Researcher: This site on a HAD hydrolase-like protein from Bacillales mixes greasy side chains, which tend to avoid water, with strand backbone that needs hydrogen-bond partners. How can a 63-residue minibinder satisfy both?

The target sequence is: MLQALIFDMDGTLFQTDKILELSLDDTFDHLRSLQLWDTVTPIDKYREIMGVPLPKVWEALLPDHSIEIREQTDAYFLDRIIENIKSGKGSLYPNVKEIFTYIKENNCSIYIASNGLKEYLRAIVTYYALDKWVIE

The starting binder is: EHRIYQFDRDTGELREVDRDEVPENYLTVPAPDPSARGASITFDEDGGVLIQYEDGRATLIRP

A model of the two together, with the target as the first chain:
């Protein structure tokens, strides 16, 4: 008898790519306001390299900028991700809350798998009240 | 290499747990392929949970 389900947060429960692309555009708007970027957000290049560690992302997207600018950009991007989630600009996939309720009613435990920062995960759980659908 | 979390019953917060704390009879519901653009989660006709990915994969869960 099945006793537990382990769900990946990113790409199964939460539309992580949506929030990342939105936050990337915010980040490049910021760079444009500082006159550090002068074209469109390189969204297609970002999509080609998704999955690499963040420092490697900035090396690829900002190869002609200083390491100081890349580090500032990284920090800005991470802050935008959290703030966009807290502002409700992310999305769960359909029926997540109903699925959690069904699983709980069948006496199966729910676990979350992720390599995301704890602050990122907390923002998702808090905004969508996911604990309510697992505990209650 | 993903970290695993459980919801704390008293606080509702995520608490990191070791794999050994997960009951032995478990199923992992993986993320889609990185090139896929998302998942759709629905109930099937028999009351199971169907997860479909943009790349055509599907998983049926019947706890």

Modeller: Each round compares a variant with the template, the best design so far. All structures and outcomes here come from computation, not experiment.

Researcher: How does Q6K rate as a change to the binder?

Modeller: Neutral, most likely, in the prediction. Glutamine and lysine at this first-strand position both rest against the target's Y111, so the added charge finds no new partner. The template stays.

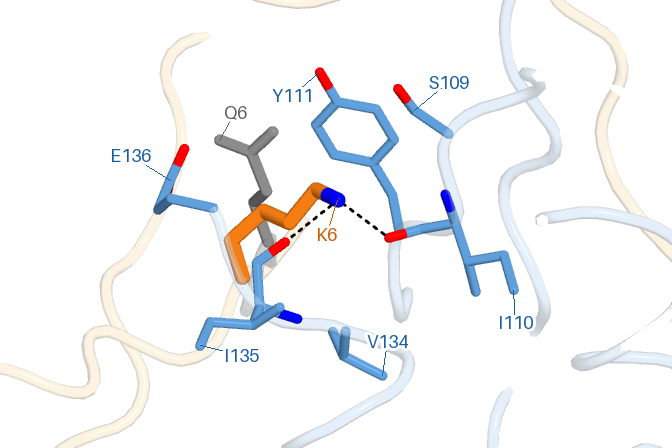
Q6K near target Y111 and I135, with the old side chain gray, the new one orange and target residues blue. Here and below, any dashes link polar atoms that lie close in one sampled model; the text goes by what most predictions agree on, which may be fewer bonds.

Researcher: Is F7W an upgrade or a downgrade from the template?

Modeller: A predicted upgrade, and it is carried forward. The first-strand phenylalanine touches target I112, V125, L130, D131 and V134. Tryptophan lies against V125, T126 and D131 and forms a backbone hydrogen bond with V134. Binder E13 also gains contact with target K118 and R122. The larger ring may seat this region better against the helix.

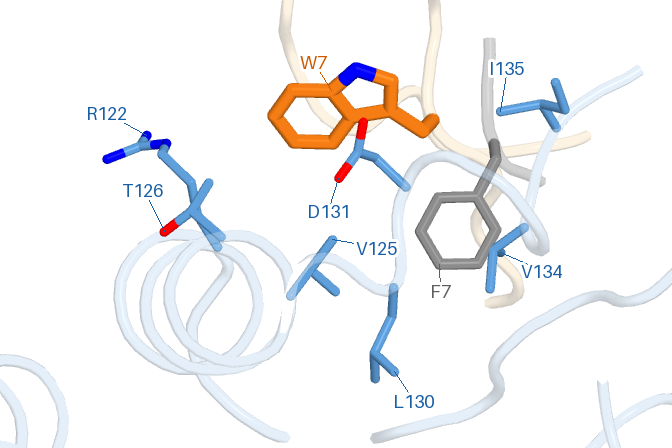
F7W with target V125, T126, D131 and V134.

Researcher: What is the expected outcome of Y5W with G38M?

Modeller: Improved binding is expected, and both join the template. Binder W5 keeps the tyrosine's backbone bond to target I112 and contact with L121, adding packing against I112 and K118 and a hydrogen bond to the S114 backbone. In a binder loop, G38 has no steady partner, whereas methionine reaches target F7 and I99 and bonds through its backbone to N95. Both plausibly bury more nonpolar surface, but the credit cannot be divided.

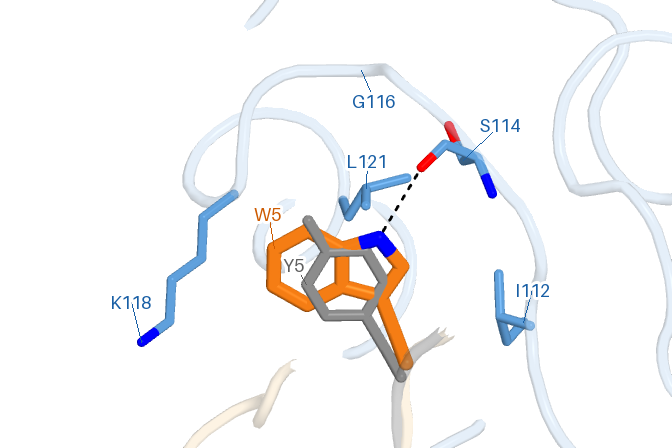
Y5W with target I112, S114, K118 and L121.

Researcher: Would you label T59V beneficial, detrimental or neutral?

Modeller: Neutral, as modelled. Neither side chain holds a target contact from the binder's sixth strand, and threonine stays.

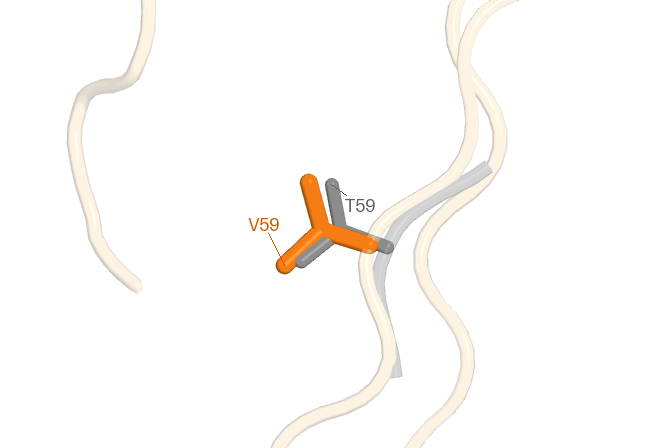
T59V, with no target residue close enough to draw.

Researcher: Any binding benefit from N25E?

Modeller: No predicted benefit, no harm, so it is not kept. Either loop residue pairs with target Q3 and A4 through the backbone, which probably makes the side chain secondary.

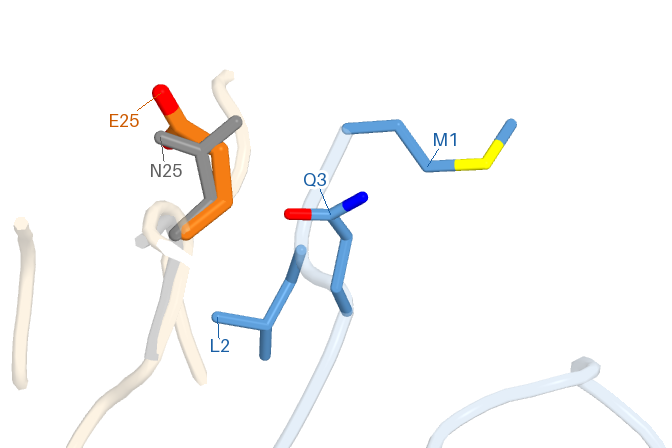
N25E with target M1, L2 and Q3.

Researcher: How would you rate Q6M?

Modeller: Most likely neutral, by computation. In the current template, glutamine hydrogen-bonds to the backbone of target I110 and I135. Methionine gives up those bonds and lies against Y111, I135 and E136, while binder F43 gains target L2. Packing may offset the lost bonds, and glutamine stays.

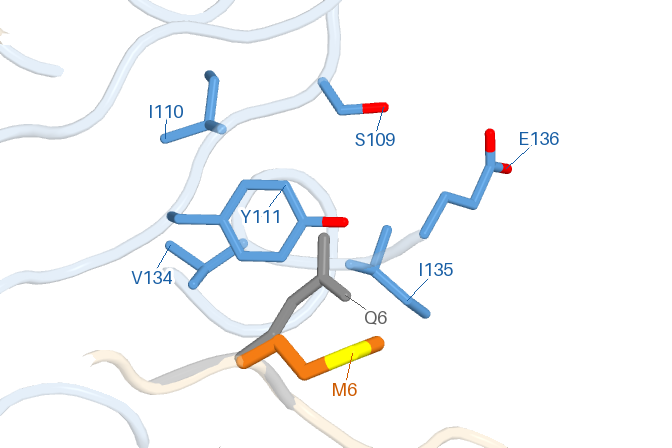
Q6M with target I110, Y111, I135 and E136.

Researcher: Is N25V with G47I a step up or down?

Modeller: A large predicted step down, and both are dropped. Valine preserves the backbone pairing with target Q3 and A4. In the fifth strand, binder G47 grazes target L2, while isoleucine has no steady contact. Binder I41 shifts from target F7 to Y102 and I103, and binder F43 loses its hydrogen bond to Y102. Bulk replacing glycine may disturb the sheet, though neither change is tested alone.

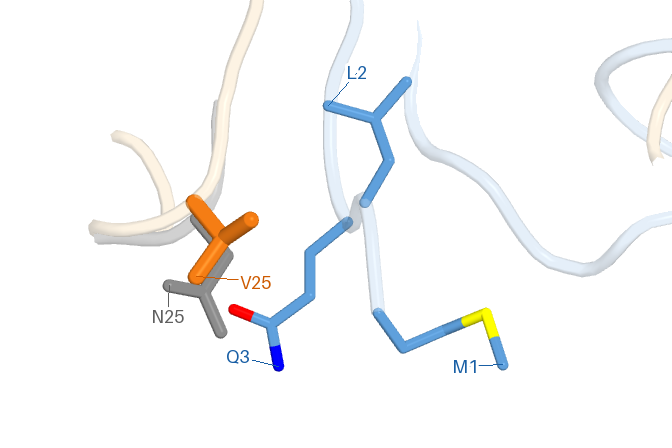
N25V with target M1, L2 and Q3.

Researcher: What should we expect from E45D?

Modeller: Binding is predicted to be about unchanged, and the template stands. Shortening this loop residue preserves its charge, and neither version steadily touches the target.

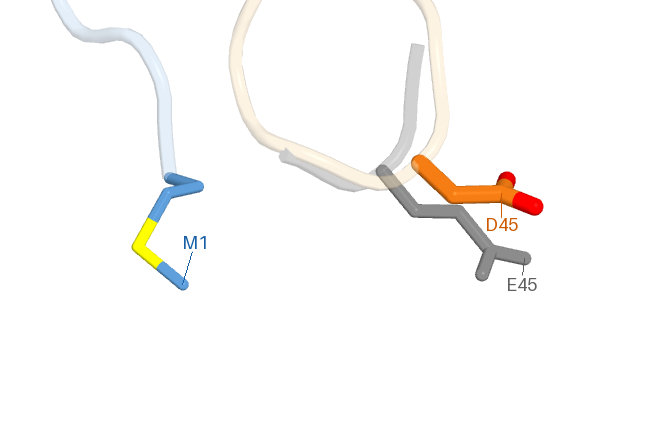
E45D with target M1.

Researcher: Which label fits R9I?

Modeller: Neutral, in the model, so arginine stays. This loop position trades target I135 for F100, K104 and L130, with a backbone bond to L130. Binder W7 gains contacts while binder H2 and Q6 lose some, suggesting a rearrangement with no net advantage.

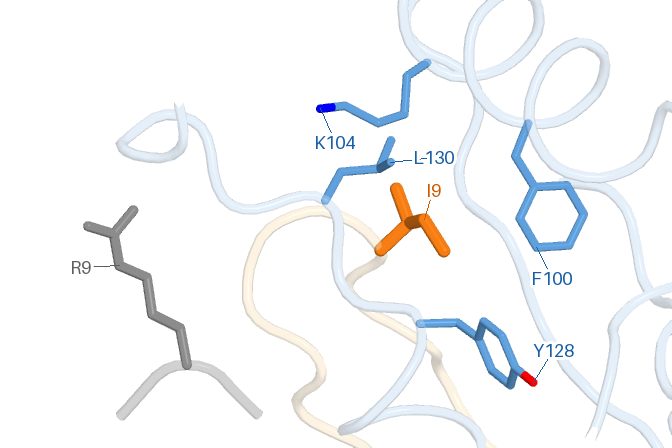
R9I with target F100, K104 and L130, the old binder laid onto the new pose.

Researcher: Does R37Y bring any benefit?

Modeller: Yes, a predicted benefit, and it enters the template. Both loop residues lie against target Y93 and P94. An aromatic ring may suit those two rings better than a flexible, charged chain does, but the contacts alone do not explain the gain. Binder F43 also picks up target L2, as it does with the neutral Q6M.

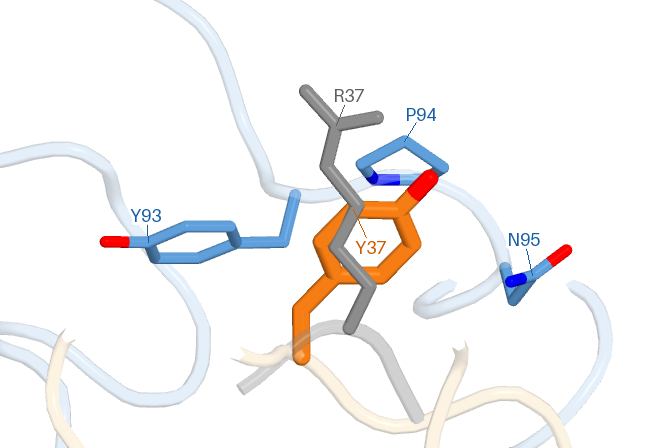
R37Y with target Y93, P94 and N95.

Researcher: How do H2K and V17R rate together?

Modeller: Neutral is the prediction, and neither loop change is kept. Lysine retains histidine's contacts with target A113, S114 and N115 and adds a salt bridge to D8. Arginine, like valine, touches target Y111. The cost of taking charges out of water may cancel the bridge's value.

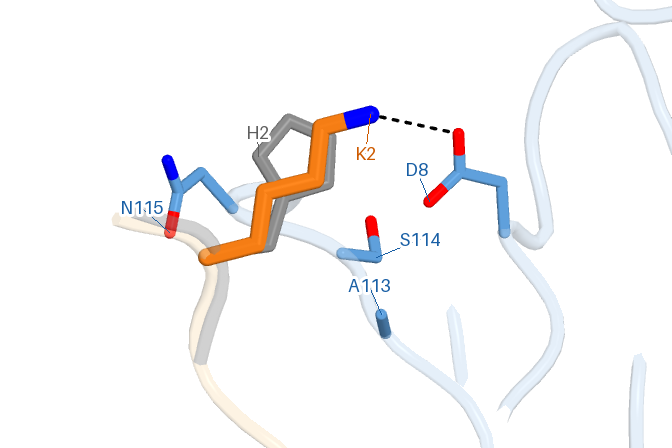
H2K with target D8, A113, S114 and N115.

Researcher: Where does F43Y stand against the template?

Modeller: Essentially a lateral move, as computed, and phenylalanine stays. From the fourth strand it touches target L2, L5, Y102, I103, N106 and C108, whereas tyrosine keeps only L2. New backbone bonds from binder V29 and A31 to target D8 may compensate.

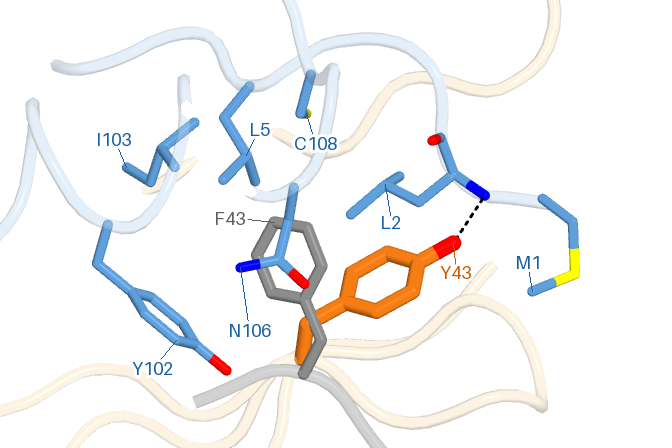
F43Y with target L2, L5, Y102, I103, N106 and C108.

Researcher: What outcome is expected for E1S with A39G?

Modeller: Probably unchanged binding, the model says, so neither is adopted. The binder's first residue loses a backbone hydrogen bond to target N115 and now only brushes it. In the fourth strand, alanine and glycine both just skim target N95 and I99. Both positions look peripheral.

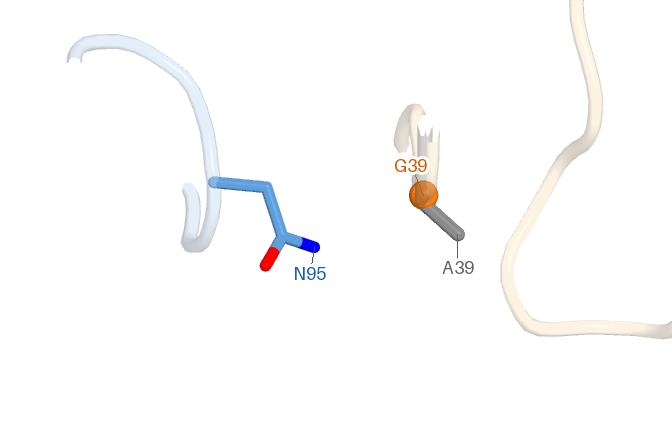
A39G with target N95.

Researcher: How would you label Y26S with V29F?

Modeller: Strongly detrimental in the prediction, and both are discarded. The third-strand tyrosine covers target A4 and I6, while serine reaches only A4. In the following loop, phenylalanine keeps valine's backbone bond to target I6 and contact with F7, and adds L5. Uncovering I6 or crowding the loop could be responsible, and this pair cannot tell us which.

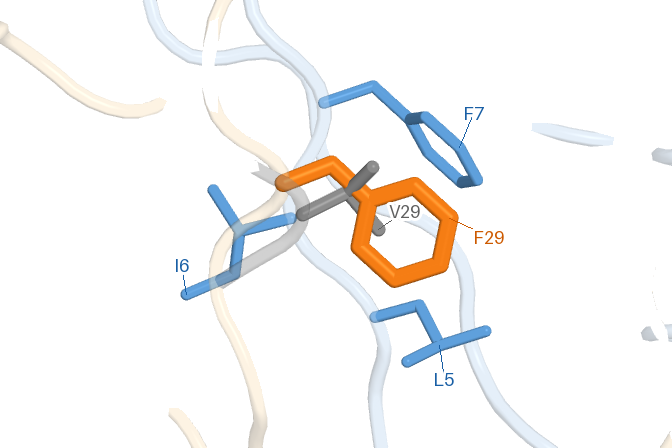
V29F with target L5, I6 and F7.

Researcher: Is anything gained from V17M?

Modeller: No benefit or harm is predicted, so valine stays. The longer side chain still meets only target Y111, and binder Q6 loses its bond to the target's I135 backbone at no evident cost.

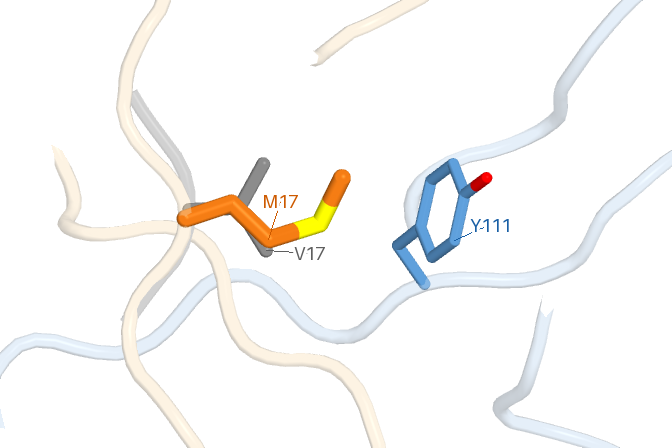
V17M with target Y111.

Researcher: How do you rate A39E with F43N?

Modeller: Very harmful, according to the prediction, so the template holds. Glutamate gains a backbone bond to target N95, but asparagine retains only Y102 from phenylalanine's broad patch. Binder M38 and I41 both lose target F7. Since tyrosine also sheds contacts at position 43 without harm, the trouble may be a small polar group facing a greasy surface, the new charge at 39, or both.

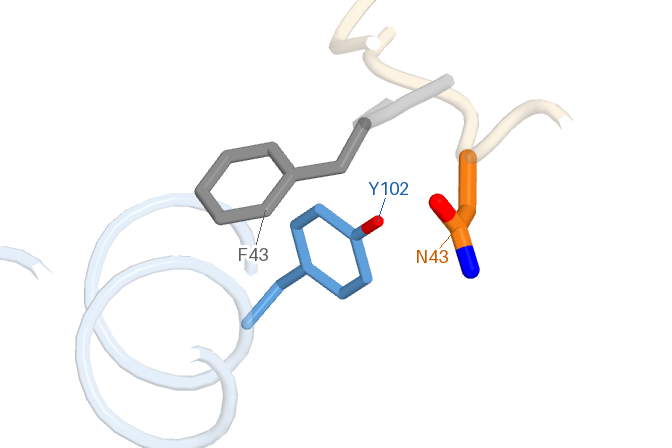
F43N with target Y102, the old binder laid onto the new pose.

Researcher: Is H2K alone an upgrade or a downgrade?

Modeller: Neither, as modelled, and histidine stays. The salt bridge to target D8 again joins the existing contacts without helping, so V17R is unlikely to be masking a benefit in the earlier pair.

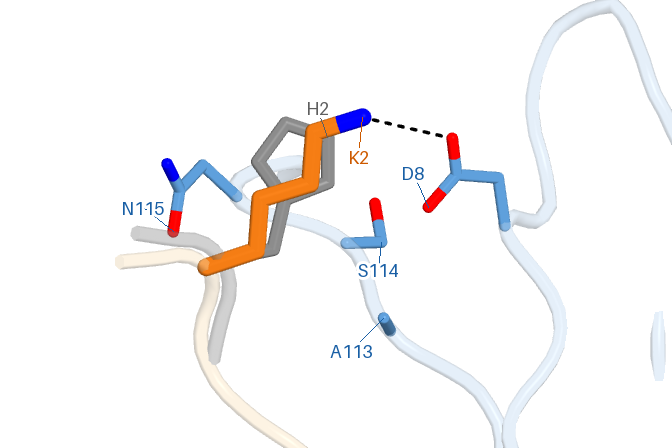
H2K with target D8, A113, S114 and N115.

Researcher: What is the expected effect of L27V?

Modeller: Predicted binding is about the same, and leucine stays. Valine keeps the third strand's backbone bonds to target A4 and I6 and its contact with L2, and adds L5. Either aliphatic side chain seems adequate.

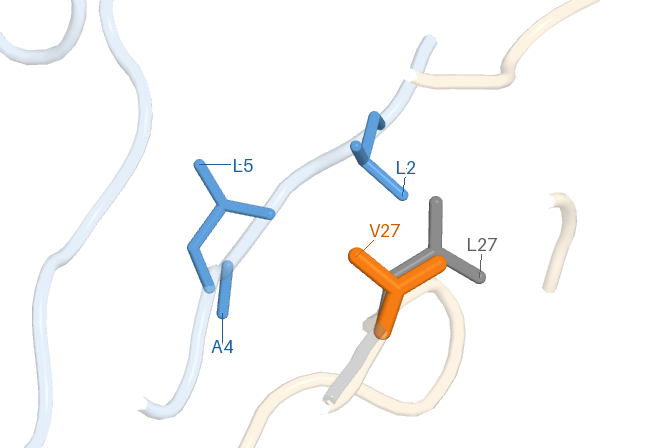
L27V with target L2, A4 and L5.

Researcher: Which design comes out best overall?

Modeller: The one carrying Y5W, F7W, R37Y and G38M. It is predicted to bind far better than the starting design, with a confidently modelled interface.

Its sequence is: EHRIWQWDRDTGELREVDRDEVPENYLTVPAPDPSAYMASITFDEDGGVLIQYEDGRATLIRP

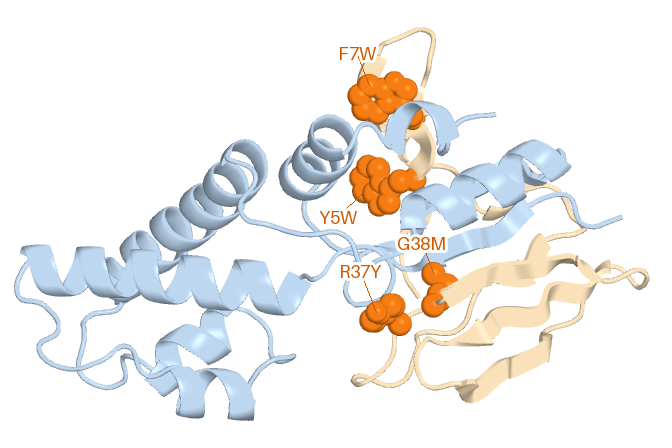
The whole final complex, with the target pale blue, the binder pale orange and side chains that differ from the start as orange spheres.

Researcher: What does this target want from a binder?

Modeller: The predictions favor backbone pairing flanked by large, mostly nonpolar side chains. Binder positions 3, 5 and 7 pair with target S114, I112 and V134, while 25, 27 and 29 pair with target Q3, A4 and I6. Around that frame, they favor tryptophan at 7 against target V125 and T126, and tyrosine at 37 against target Y93 and P94. Tryptophan at 5 beside target L121 and methionine at 38 beside target F7 and I99 are supported as a pair. At 43, either phenylalanine or tyrosine serves.

They disfavor Y26S with V29F, A39E with F43N, and N25V with G47I, so the cautious course is to keep binder 26 and 43 aromatic and 29, 39 and 47 small. An extra salt bridge from position 2, or conservative changes at 45 and 59 away from the interface, offer no predicted gain.